Student: The target is acetyl-CoA carboxylase from Lactobacillaceae: MKTAVQHVDVMEERINHYFKPHIRARYQIQIVNDKFDHSFNFFFLYKMGNENTRSIPIRVIKDYDWVYFEKIVRELHRRVNFTLRFTGFTGEIWQSNGKMIPRYM

The starting antibody Fv, numbered sequentially along each chain, is: VH: EVQLVQSGAEVKKPGASVKVSCKASGYTFTFDAMHWVRQAPGQGLEWIGGIILKDGKTFYRRKFQGRVTMTADTSTSTVYMELSSLRSEDTAVYYCARSFPILFTLGYWGQGTLVTVSS VL: DVQVTQSPSSLSASVGDRVTITCRSSESLQDSDGVIYLSWYLHKPGKAPQLLIYEGSNRVSGVPDRFSGSGSGTDFTLTISSLQPEDFATYYCQQSYDLPLTFGQGTKVEIK

Computed backbone of the complex, before any changes:
């Protein structure tokens, strides 16, 4: 089983491959709670001006452990300053403090 | 929390160069930009340029092109701005500012470095 | 170059007053998706500038609700709904639609 650091290392490498800095570029990480497959799916989203948003899959976490998931998100948030967008987490909470996972972080 | 700590005040003569450092403490963000902005006495904020931390790609305001060099040392989380051929009009407080939440919005700022150019 | 011009250059106000600062751009700062490339900063002498508003209207986390940004196209407004003692400062708008990044000339908000 990979550590949170090892997962985020892979994400960073994938992001780095596609990252293209531009004056009107916007970047997000979309994190999807796939309740049917019991996985957490991570996507690098980027948009350059009038172009459609590009969605690049960067990691799938198949270990559906919510403590483990929180460690991964915390490490990711420490590494990147992109907005994190949470999809499928309505009503879900952080295990560390019981607070609700926001739609954007 | 991201903090940016700049090097100390400098006094220079016209024609000299100055190199200001800006060290990020806490996290190192690879997909960010560091910008430099100055404020001359009694004046507003003036953007000088920026550097993309991933690859060192730079963007300079045209009036500084040829006199300014920005570099980054990602191993120490430090960015440098060197301004050459100094004139009295370059007397200003120089700020570094890290991008947030997008590359060209200045979310985190250093404390400023006063550079005084006098004969 | 895209220029932004603030109005007024200075103003005097009392605690509790509603303050409105305008920023006008020489070119539209809005893309075809409606995204606005304008930010607002607060700056006190001897302190680092502070980002208040990005993308026209989005408050940075920790910025009080009394600060609001609005506008579109070329005309933008920063509003402070009830001025507090810590709000006496110089305010700048900044466009990020095109390089070079440019700031307005600043609006100094002083105690009446």
């Amino acid at each position: 089983m990979k550590t949170a650091v090892q997962h985020v290392d892979v994400m960073e490498e994938r992001i780095n491959h596609y990252f293209k800095p531009h004056i009107r570029a916007r970047y997000q990480i979309q994190i999807v709670n796939d309740k049917f497959d019991h996985s957490f799916n991570f996507f690098f989203l980027y948009k350059m001006g009038n172009e459609n948003t590009r969605s690049i899959p960067i990691r799938v976490i198949k270990d559906y452990d919510w403590v483990y998931f929180e460690k991964i998100v915390r490490e990711l948030h420490r590494r990147v300053n992109f907005t994190l967008r949470f999809t499928g987490f309505t009503g879900e909470i952080w295990q560390s403090n019981g607070k609700m996972i926001p739609r954007y972080m | 929390e991201v903090q940016l700590v700049q090097s100390g005040a400098e006094v220079k003569k016209p024609g000299a160069s100055v190199k200001v450092s800006c060290k990020a403490s806490g996290y190192t963000f690879t997909f960010d930009a560091m910008h430099w902005v100055r404020q001359a006495p009694g004046q507003g904020l003036e953007w000088i340029g920026g550097i993309i931390l991933k690859d060192g790609k730079t963007f300079y305001r045209r009036k500084f092109q040829g006199r300014v060099t920005m570099t980054a040392d990602t191993s120490t989380s430090t960015v440098y701005m060197e301004l050459s051929s100094l004139r009295s009009e370059d007397t200003a407080v120089y700020y570094c500012a890290r991008s947030f939440p997008i590359l060209f919005t200045l979310g985190y700022w250093g404390q400023g470095t006063l550079v005084t150019v006098s004969s | 170059d895209v220029q932004v011009t603030q109005s007024p250059s200075s103003l005097s106000a009392s605690v509790g007053d509603r303050v409105t600062i305008t920023c006008r751009s020489s070119e539209s700062l809005q893309d075809s998706d409606g995204v606005i490339y304008l930010s607002w900063y607060l700056h006190k002498p001897g302190k680092a500038p502070q980002l208040l508003i990005y993308e026209g209207s989005n408050r940075v986390s920790g910025v009080p609700d009394r600060f609001s940004g609005s506008g579109s196209g070329t005309d933008f407004t920063l509003t402070i709904s009830s001025l507090q003692p810590e709000d006496f400062a110089t305010y700048y708008c900044q466009q990020s639609y095109d390089l070079p990044l440019t700031f307005g000339q600043g609006t100094k908000v002083e105690i009446k």

Tutor: All structures and outcomes here are computed predictions, untested by experiment.

Student: Does heavy-chain F31Y/D32S/F104Q with light-chain Y37E reduce binding?

Tutor: Yes, predicted binding falls sharply, so the start remains the working design. Originally, heavy-chain F31 nestles among target residues including I15, F19, V80 and F82, while heavy-chain D32 hydrogen-bonds to target N81. Heavy-chain F104 and light-chain Y37 cover the target's H22 to R24 loop. Losing those two rings may hurt, but the mutant cannot be placed reliably.

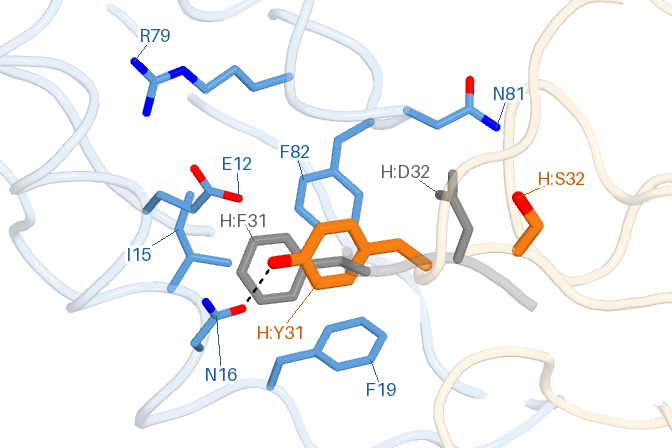
Heavy-chain F31Y/D32S near target F19, N81 and F82, with old side chains gray, new ones orange and target residues blue. In every panel, a dashed line is a polar contact in that particular model; the text follows the consensus of the predictions, so the two can differ.

Student: Is the heavy-chain F31D/I52R mutant a stronger binder?

Tutor: No, it is predicted to be far weaker, with an uncertain pose. Charges replace F31 in its largely hydrophobic site and I52 against target P21. Burying charge is costly, which could explain the loss.

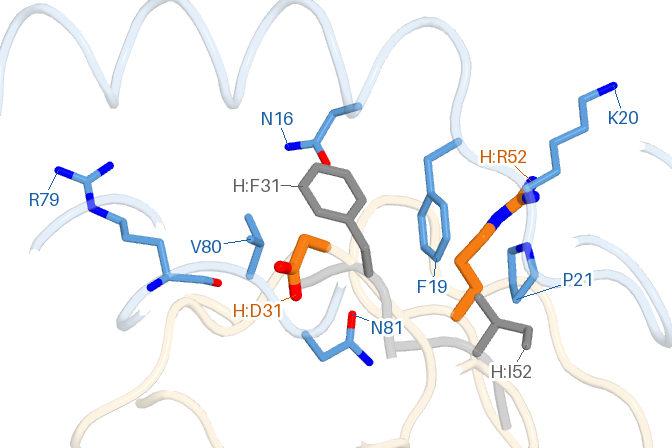
Heavy-chain F31D/I52R near target F19, P21 and V80.

Student: Does heavy-chain F29Y with light-chain Y97V make a better binder?

Tutor: No, the prediction is about the same. Heavy-chain Y29 keeps target R79 and V80 and adds R78 and N81. Light-chain V97 loses the ring's packing against target R24 but keeps the backbone hydrogen bond, which needs no particular side chain. Ties are not carried forward.

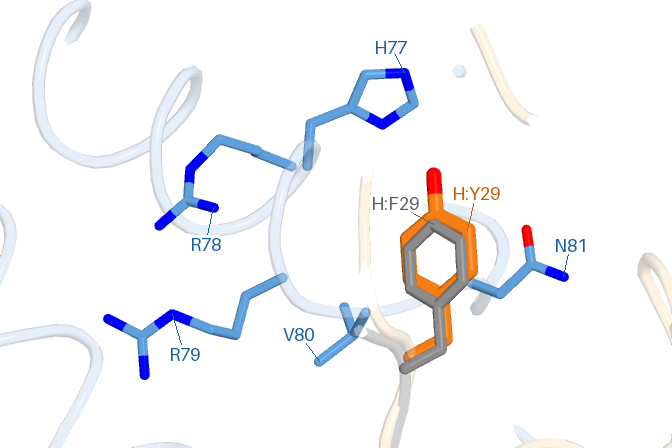
Heavy-chain F29Y near target R78, R79 and V80.

Student: Does heavy-chain I52L/P101Q with light-chain D31Y/D98E reduce binding?

Tutor: No, modelled binding holds. Heavy-chain L52 still meets target P21, while heavy-chain Q101 and light-chain E98 remain peripheral. Light-chain Y31 gains packing against target R24, perhaps offsetting packing lost elsewhere at target H22, Y27 and K47.

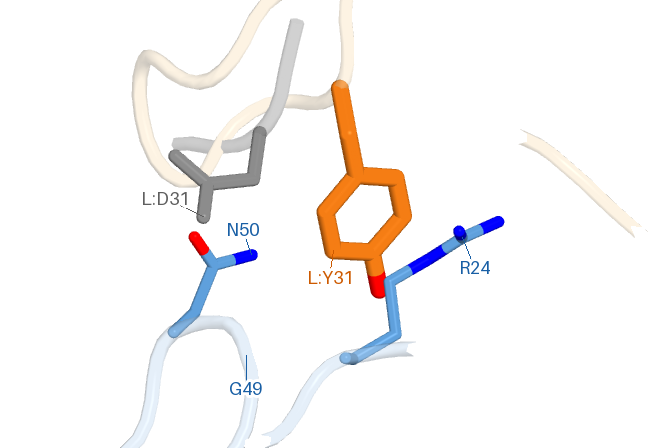
Light-chain D31Y near target R24, G49 and N50.

Student: Is heavy-chain K54L/I102L stronger than the working design?

Tutor: No, it is predicted to be equivalent. L54 gives up lysine's hydrogen bond to the target's N16 backbone but still lies against N16 and F19, suggesting that bond is dispensable. Either side chain at 102 only grazes target A25.

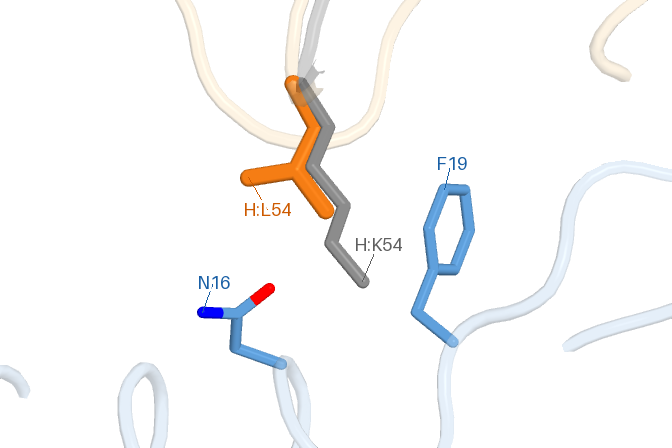
Heavy-chain K54L near target N16 and F19.

Student: Does heavy-chain T28Y/S99T with light-chain S96I improve the binder?

Tutor: No, it is predicted to be worse. Heavy-chain T99 keeps the backbone hydrogen bond to target N81, and the other two positions make only glancing contact before and after. The contacts don't explain this loss.

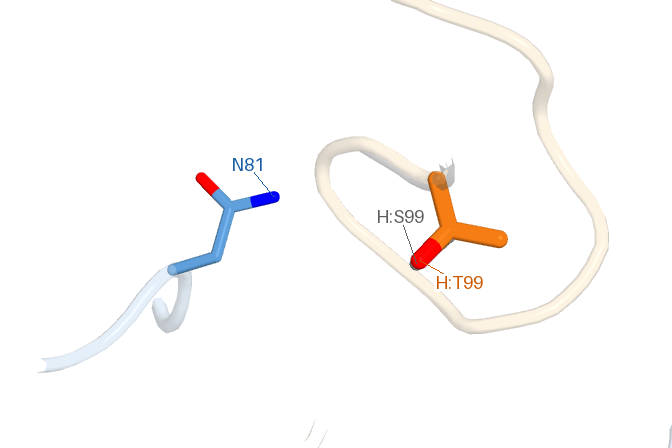
Heavy-chain S99T beside target N81.

Student: Does heavy-chain S99T with light-chain S32T/Y97D/L99T weaken binding?

Tutor: Yes, greatly in the prediction, and no dependable pose emerges. In the working design, light-chain S32 hydrogen-bonds to target N50, and light-chain Y97 and L99 rest against target R24 and I23. Smaller, polar replacements may cover that pair poorly, though no edit is tested alone.

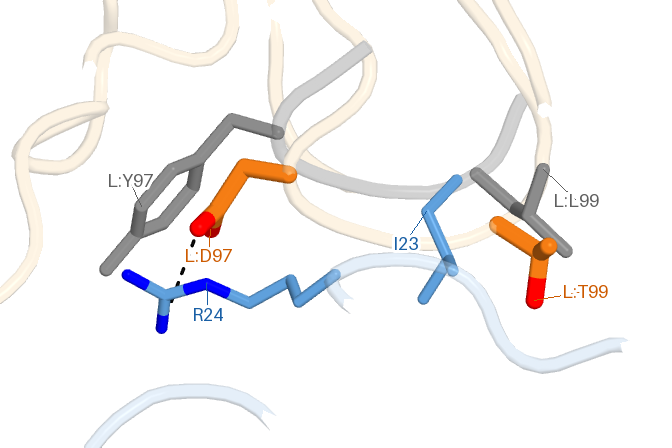
Light-chain Y97D/L99T near target I23 and R24.

Student: Is heavy-chain D32Q/L103P with light-chain L101I a stronger binder?

Tutor: No, it is modelled as weaker. Heavy-chain Q32 loses the hydrogen bond to target N81. Proline at heavy-chain 103 meets target A25 and Y27 but abandons F19 and P21, which probably suit leucine's longer hydrophobic side chain. Light-chain 101 stays marginal.

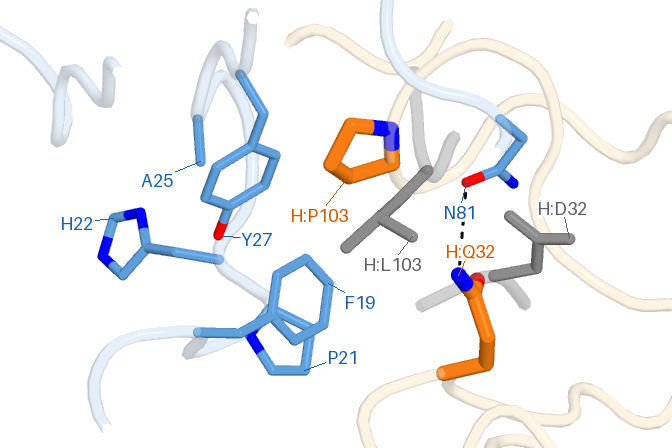
Heavy-chain D32Q/L103P near target F19, P21, Y27 and N81.

Student: Does heavy-chain K54F/P101R with light-chain D31L make a better binder?

Tutor: Yes, predicted binding improves, and this becomes the working design. Heavy-chain F54 trades a hydrogen bond for packing that extends to target P21. Heavy-chain R101, where proline made little contact, pairs backbones with target N81 and both touches and hydrogen-bonds to T83. Light-chain L31 settles against target G49 and N50, which aspartate only brushed. Any of these may contribute.

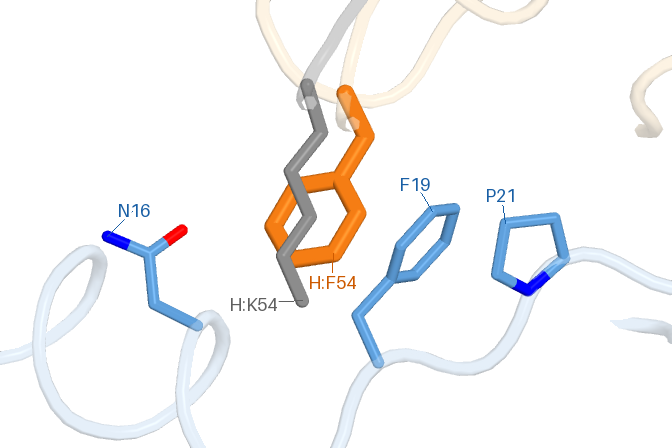
Heavy-chain K54F near target N16, F19 and P21.

Student: Does heavy-chain Y27N/T30G/D32Y/Y108F reduce binding?

Tutor: No, computed binding holds, and the working design stays. N27 gains a backbone hydrogen bond to target R79, while G30 loses threonine's bond to target E12, possibly an even exchange. Positions 32 and 108 hardly engage target N81 either way.

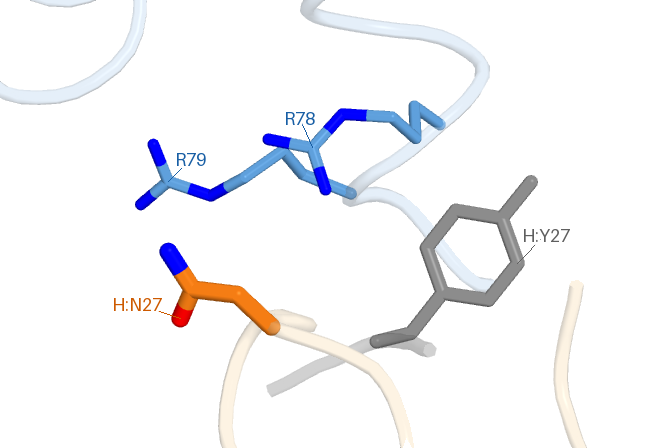
Heavy-chain Y27N near target R78 and R79, with the old binder laid onto the new pose.

Student: Is heavy-chain F104R with light-chain S96V/L101S stronger?

Tutor: No, it is expected to be weaker. Heavy-chain R104 keeps contact with target I23 and adds a hydrogen bond to its backbone, but brings positive charge close to target R24. Repulsion may outweigh that bond. Both light-chain positions also lose their faint contact with target I23.

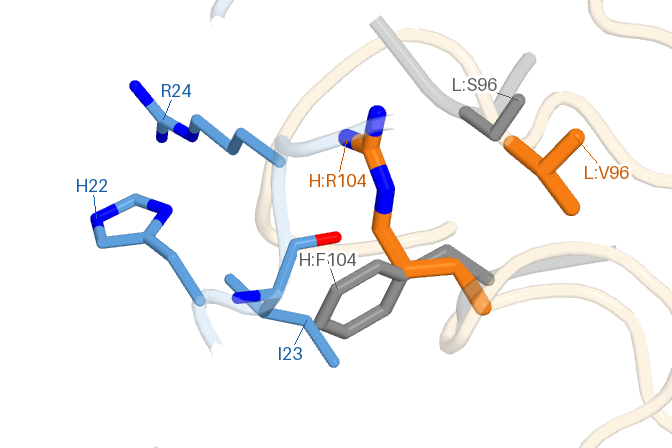
Heavy-chain F104R and light-chain S96V near target I23 and R24.

Student: Does light-chain Y37F/D98N improve the binder?

Tutor: Yes, in the prediction it does, and both edits join the working design. Without its hydroxyl, F37 loses a hydrogen bond to the target's R24 backbone but now lies against R26 as well as R24. N98 replaces a salt bridge to target R24 with a hydrogen bond. Aromatic rings pair well with arginine, so the wider packing may be what helps.

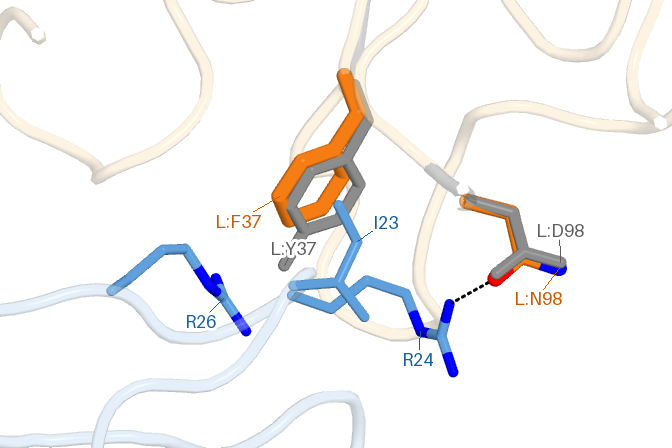
Light-chain Y37F/D98N near target R24 and R26.

Student: Does heavy-chain F29P/T30R/G56D/F100Y reduce binding?

Tutor: No, it increases predicted binding, and all four edits are kept. F29 has no stable contact by this stage, whereas P29 rests against target R79, as heavy-chain Y27 now does too. The longer R30 hydrogen-bonds to target N16, which threonine only skimmed. D56 has no lasting contact and Y100 remains marginal, so the gain plausibly comes from CDR-H1.

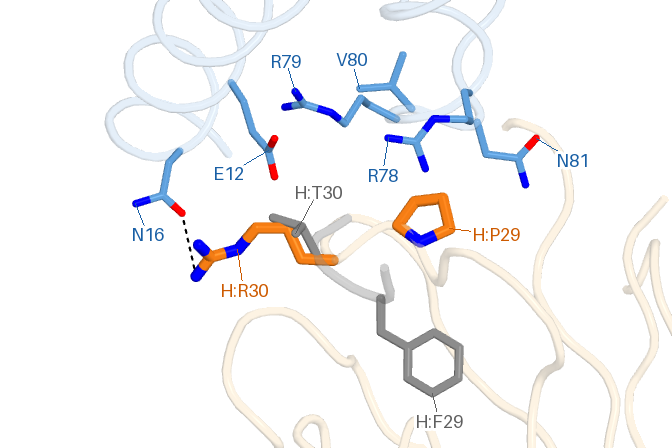
Heavy-chain F29P/T30R near target N16 and R79.

Student: Is heavy-chain F54Y with light-chain V35E/F37E/Y97D stronger than the working design?

Tutor: No, it is predicted to be much weaker. Heavy-chain Y54 gains hydrogen bonds to target N16 but loses P21. Light-chain E35 and E37 form salt bridges with target R26, and light-chain D97 with target R24, while light-chain D33 loses its own. Exposed salt bridges may not repay the lost aromatic packing and the cost of crowding acids together.

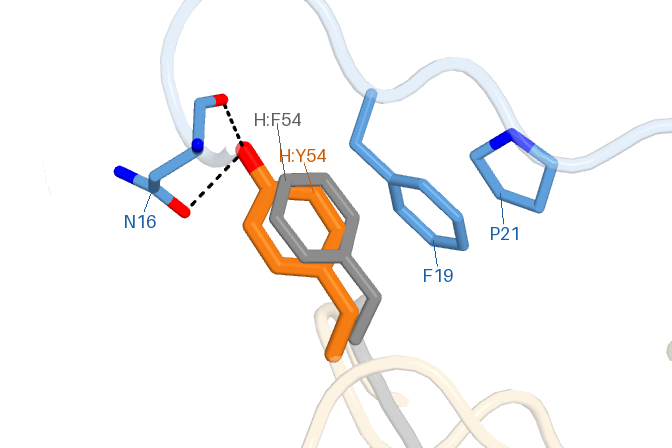
Heavy-chain F54Y near target N16, F19 and P21.

Student: Does heavy-chain Y100Q/R101V with light-chain D33W/S96M make a better binder?

Tutor: No, a far worse one by prediction. Heavy-chain V101 loses arginine's hydrogen bonds to target N81 and T83. Light-chain W33 gains contacts around target G49 and N50 but forfeits the salt bridge to R26. Either loss could matter, while the other two positions had little contact to lose.

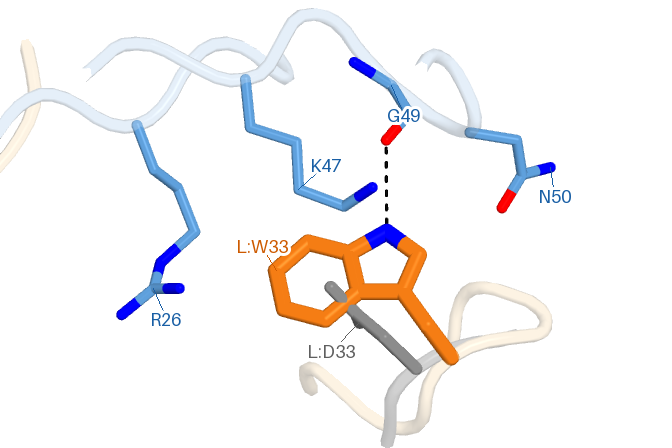
Light-chain D33W near target R26, K47, G49 and N50.

Student: Does heavy-chain D32Q/F54K/R101Q with light-chain L31D weaken binding?

Tutor: Yes, modelled binding drops. Heavy-chain Q101 preserves the hydrogen bonds to target N81 and T83 but not the packing, and heavy-chain 32 stays peripheral. Heavy-chain K54 swaps ring packing for hydrogen bonds to the target backbone, and light-chain D31 lets go of target G49 and N50. Hydrogen bonds seem a poor substitute for that close fit.

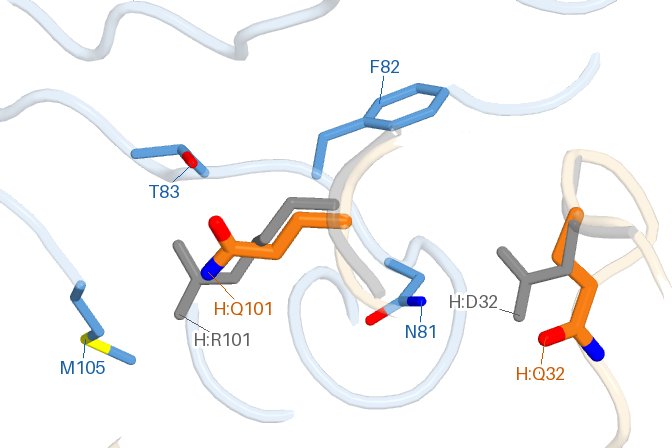
Heavy-chain D32Q/R101Q near target N81 and T83.

Student: Is the heavy-chain F31W/D32S/L103S mutant stronger?

Tutor: No, it is computed to be far weaker. W31 fills much the same site as phenylalanine, and S32 gains a hydrogen bond to target N81, but S103 loses target F19 and P21. That echoes the mutant containing L103P, although tryptophan's bulk or hydrogen bonds lost elsewhere may also count.

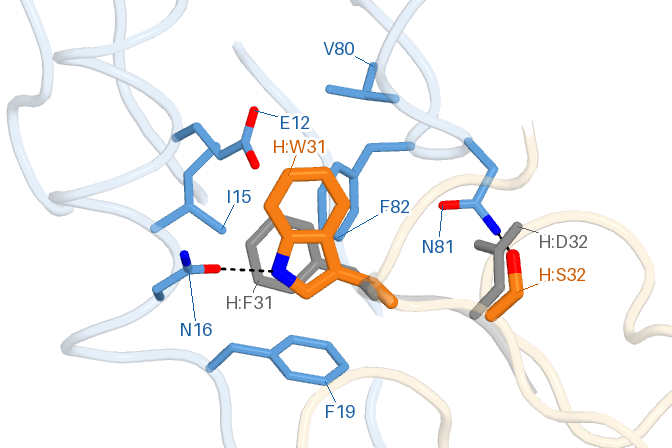
Heavy-chain F31W/D32S near target I15, N16, F19 and N81.

Student: Does heavy-chain P29F/F54K with light-chain V35N/F37Y improve the binder?

Tutor: No, it is predicted to be worse. Heavy-chain F29 adds contact with target R78, and light-chain N35 adds a hydrogen bond to target R26. However, heavy-chain K54 again loses the ring's packing, and target R26 loses both its packing with light-chain 37 and its salt bridge with light-chain D33. Those losses probably dominate.

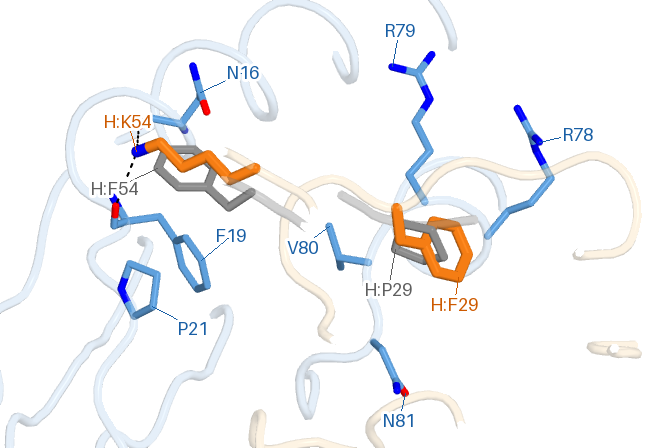
Heavy-chain P29F/F54K near target N16, F19, P21 and R79.

Student: Which design is best overall?

Tutor: The one carrying heavy-chain F29P/T30R/K54F/G56D/F100Y/P101R and light-chain D31L/Y37F/D98N. It is predicted to bind far better than the start, with a confidently modelled interface: VH: EVQLVQSGAEVKKPGASVKVSCKASGYTPRFDAMHWVRQAPGQGLEWIGGIILFDDKTFYRRKFQGRVTMTADTSTSTVYMELSSLRSEDTAVYYCARSYRILFTLGYWGQGTLVTVSS VL: DVQVTQSPSSLSASVGDRVTITCRSSESLQLSDGVIFLSWYLHKPGKAPQLLIYEGSNRVSGVPDRFSGSGSGTDFTLTISSLQPEDFATYYCQQSYNLPLTFGQGTKVEIK

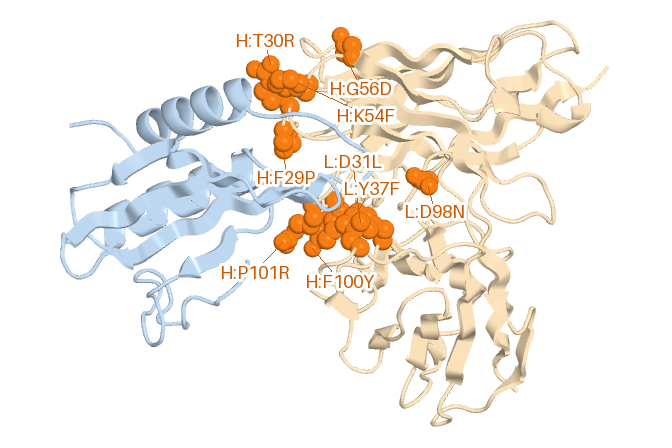
The final complex, with the target pale blue, the binder pale orange and side chains that differ from the start as orange spheres.

Student: What does this target want from a binder?

Tutor: The predictions favor hydrophobic coverage supported by a few polar contacts, though grouped edits make each position's role an inference. That means heavy-chain F31 against target I15, F19, V80 and F82; heavy-chain F54 and L103 over target F19 and P21; and heavy-chain F104 with light-chain L99 on target I23. Heavy-chain R30 and R101 supply long side chains that hydrogen-bond to target N16 and T83.

Around target R24 and R26, they favor light-chain F37, a salt bridge from light-chain D33, and tyrosine or valine at light-chain 97, with light-chain L31 covering target G49 and N50. They argue against putting charge into the hydrophobic sites, shortening heavy-chain L103, placing positive charge beside target R24, and replacing rings with acids simply because the target offers arginines.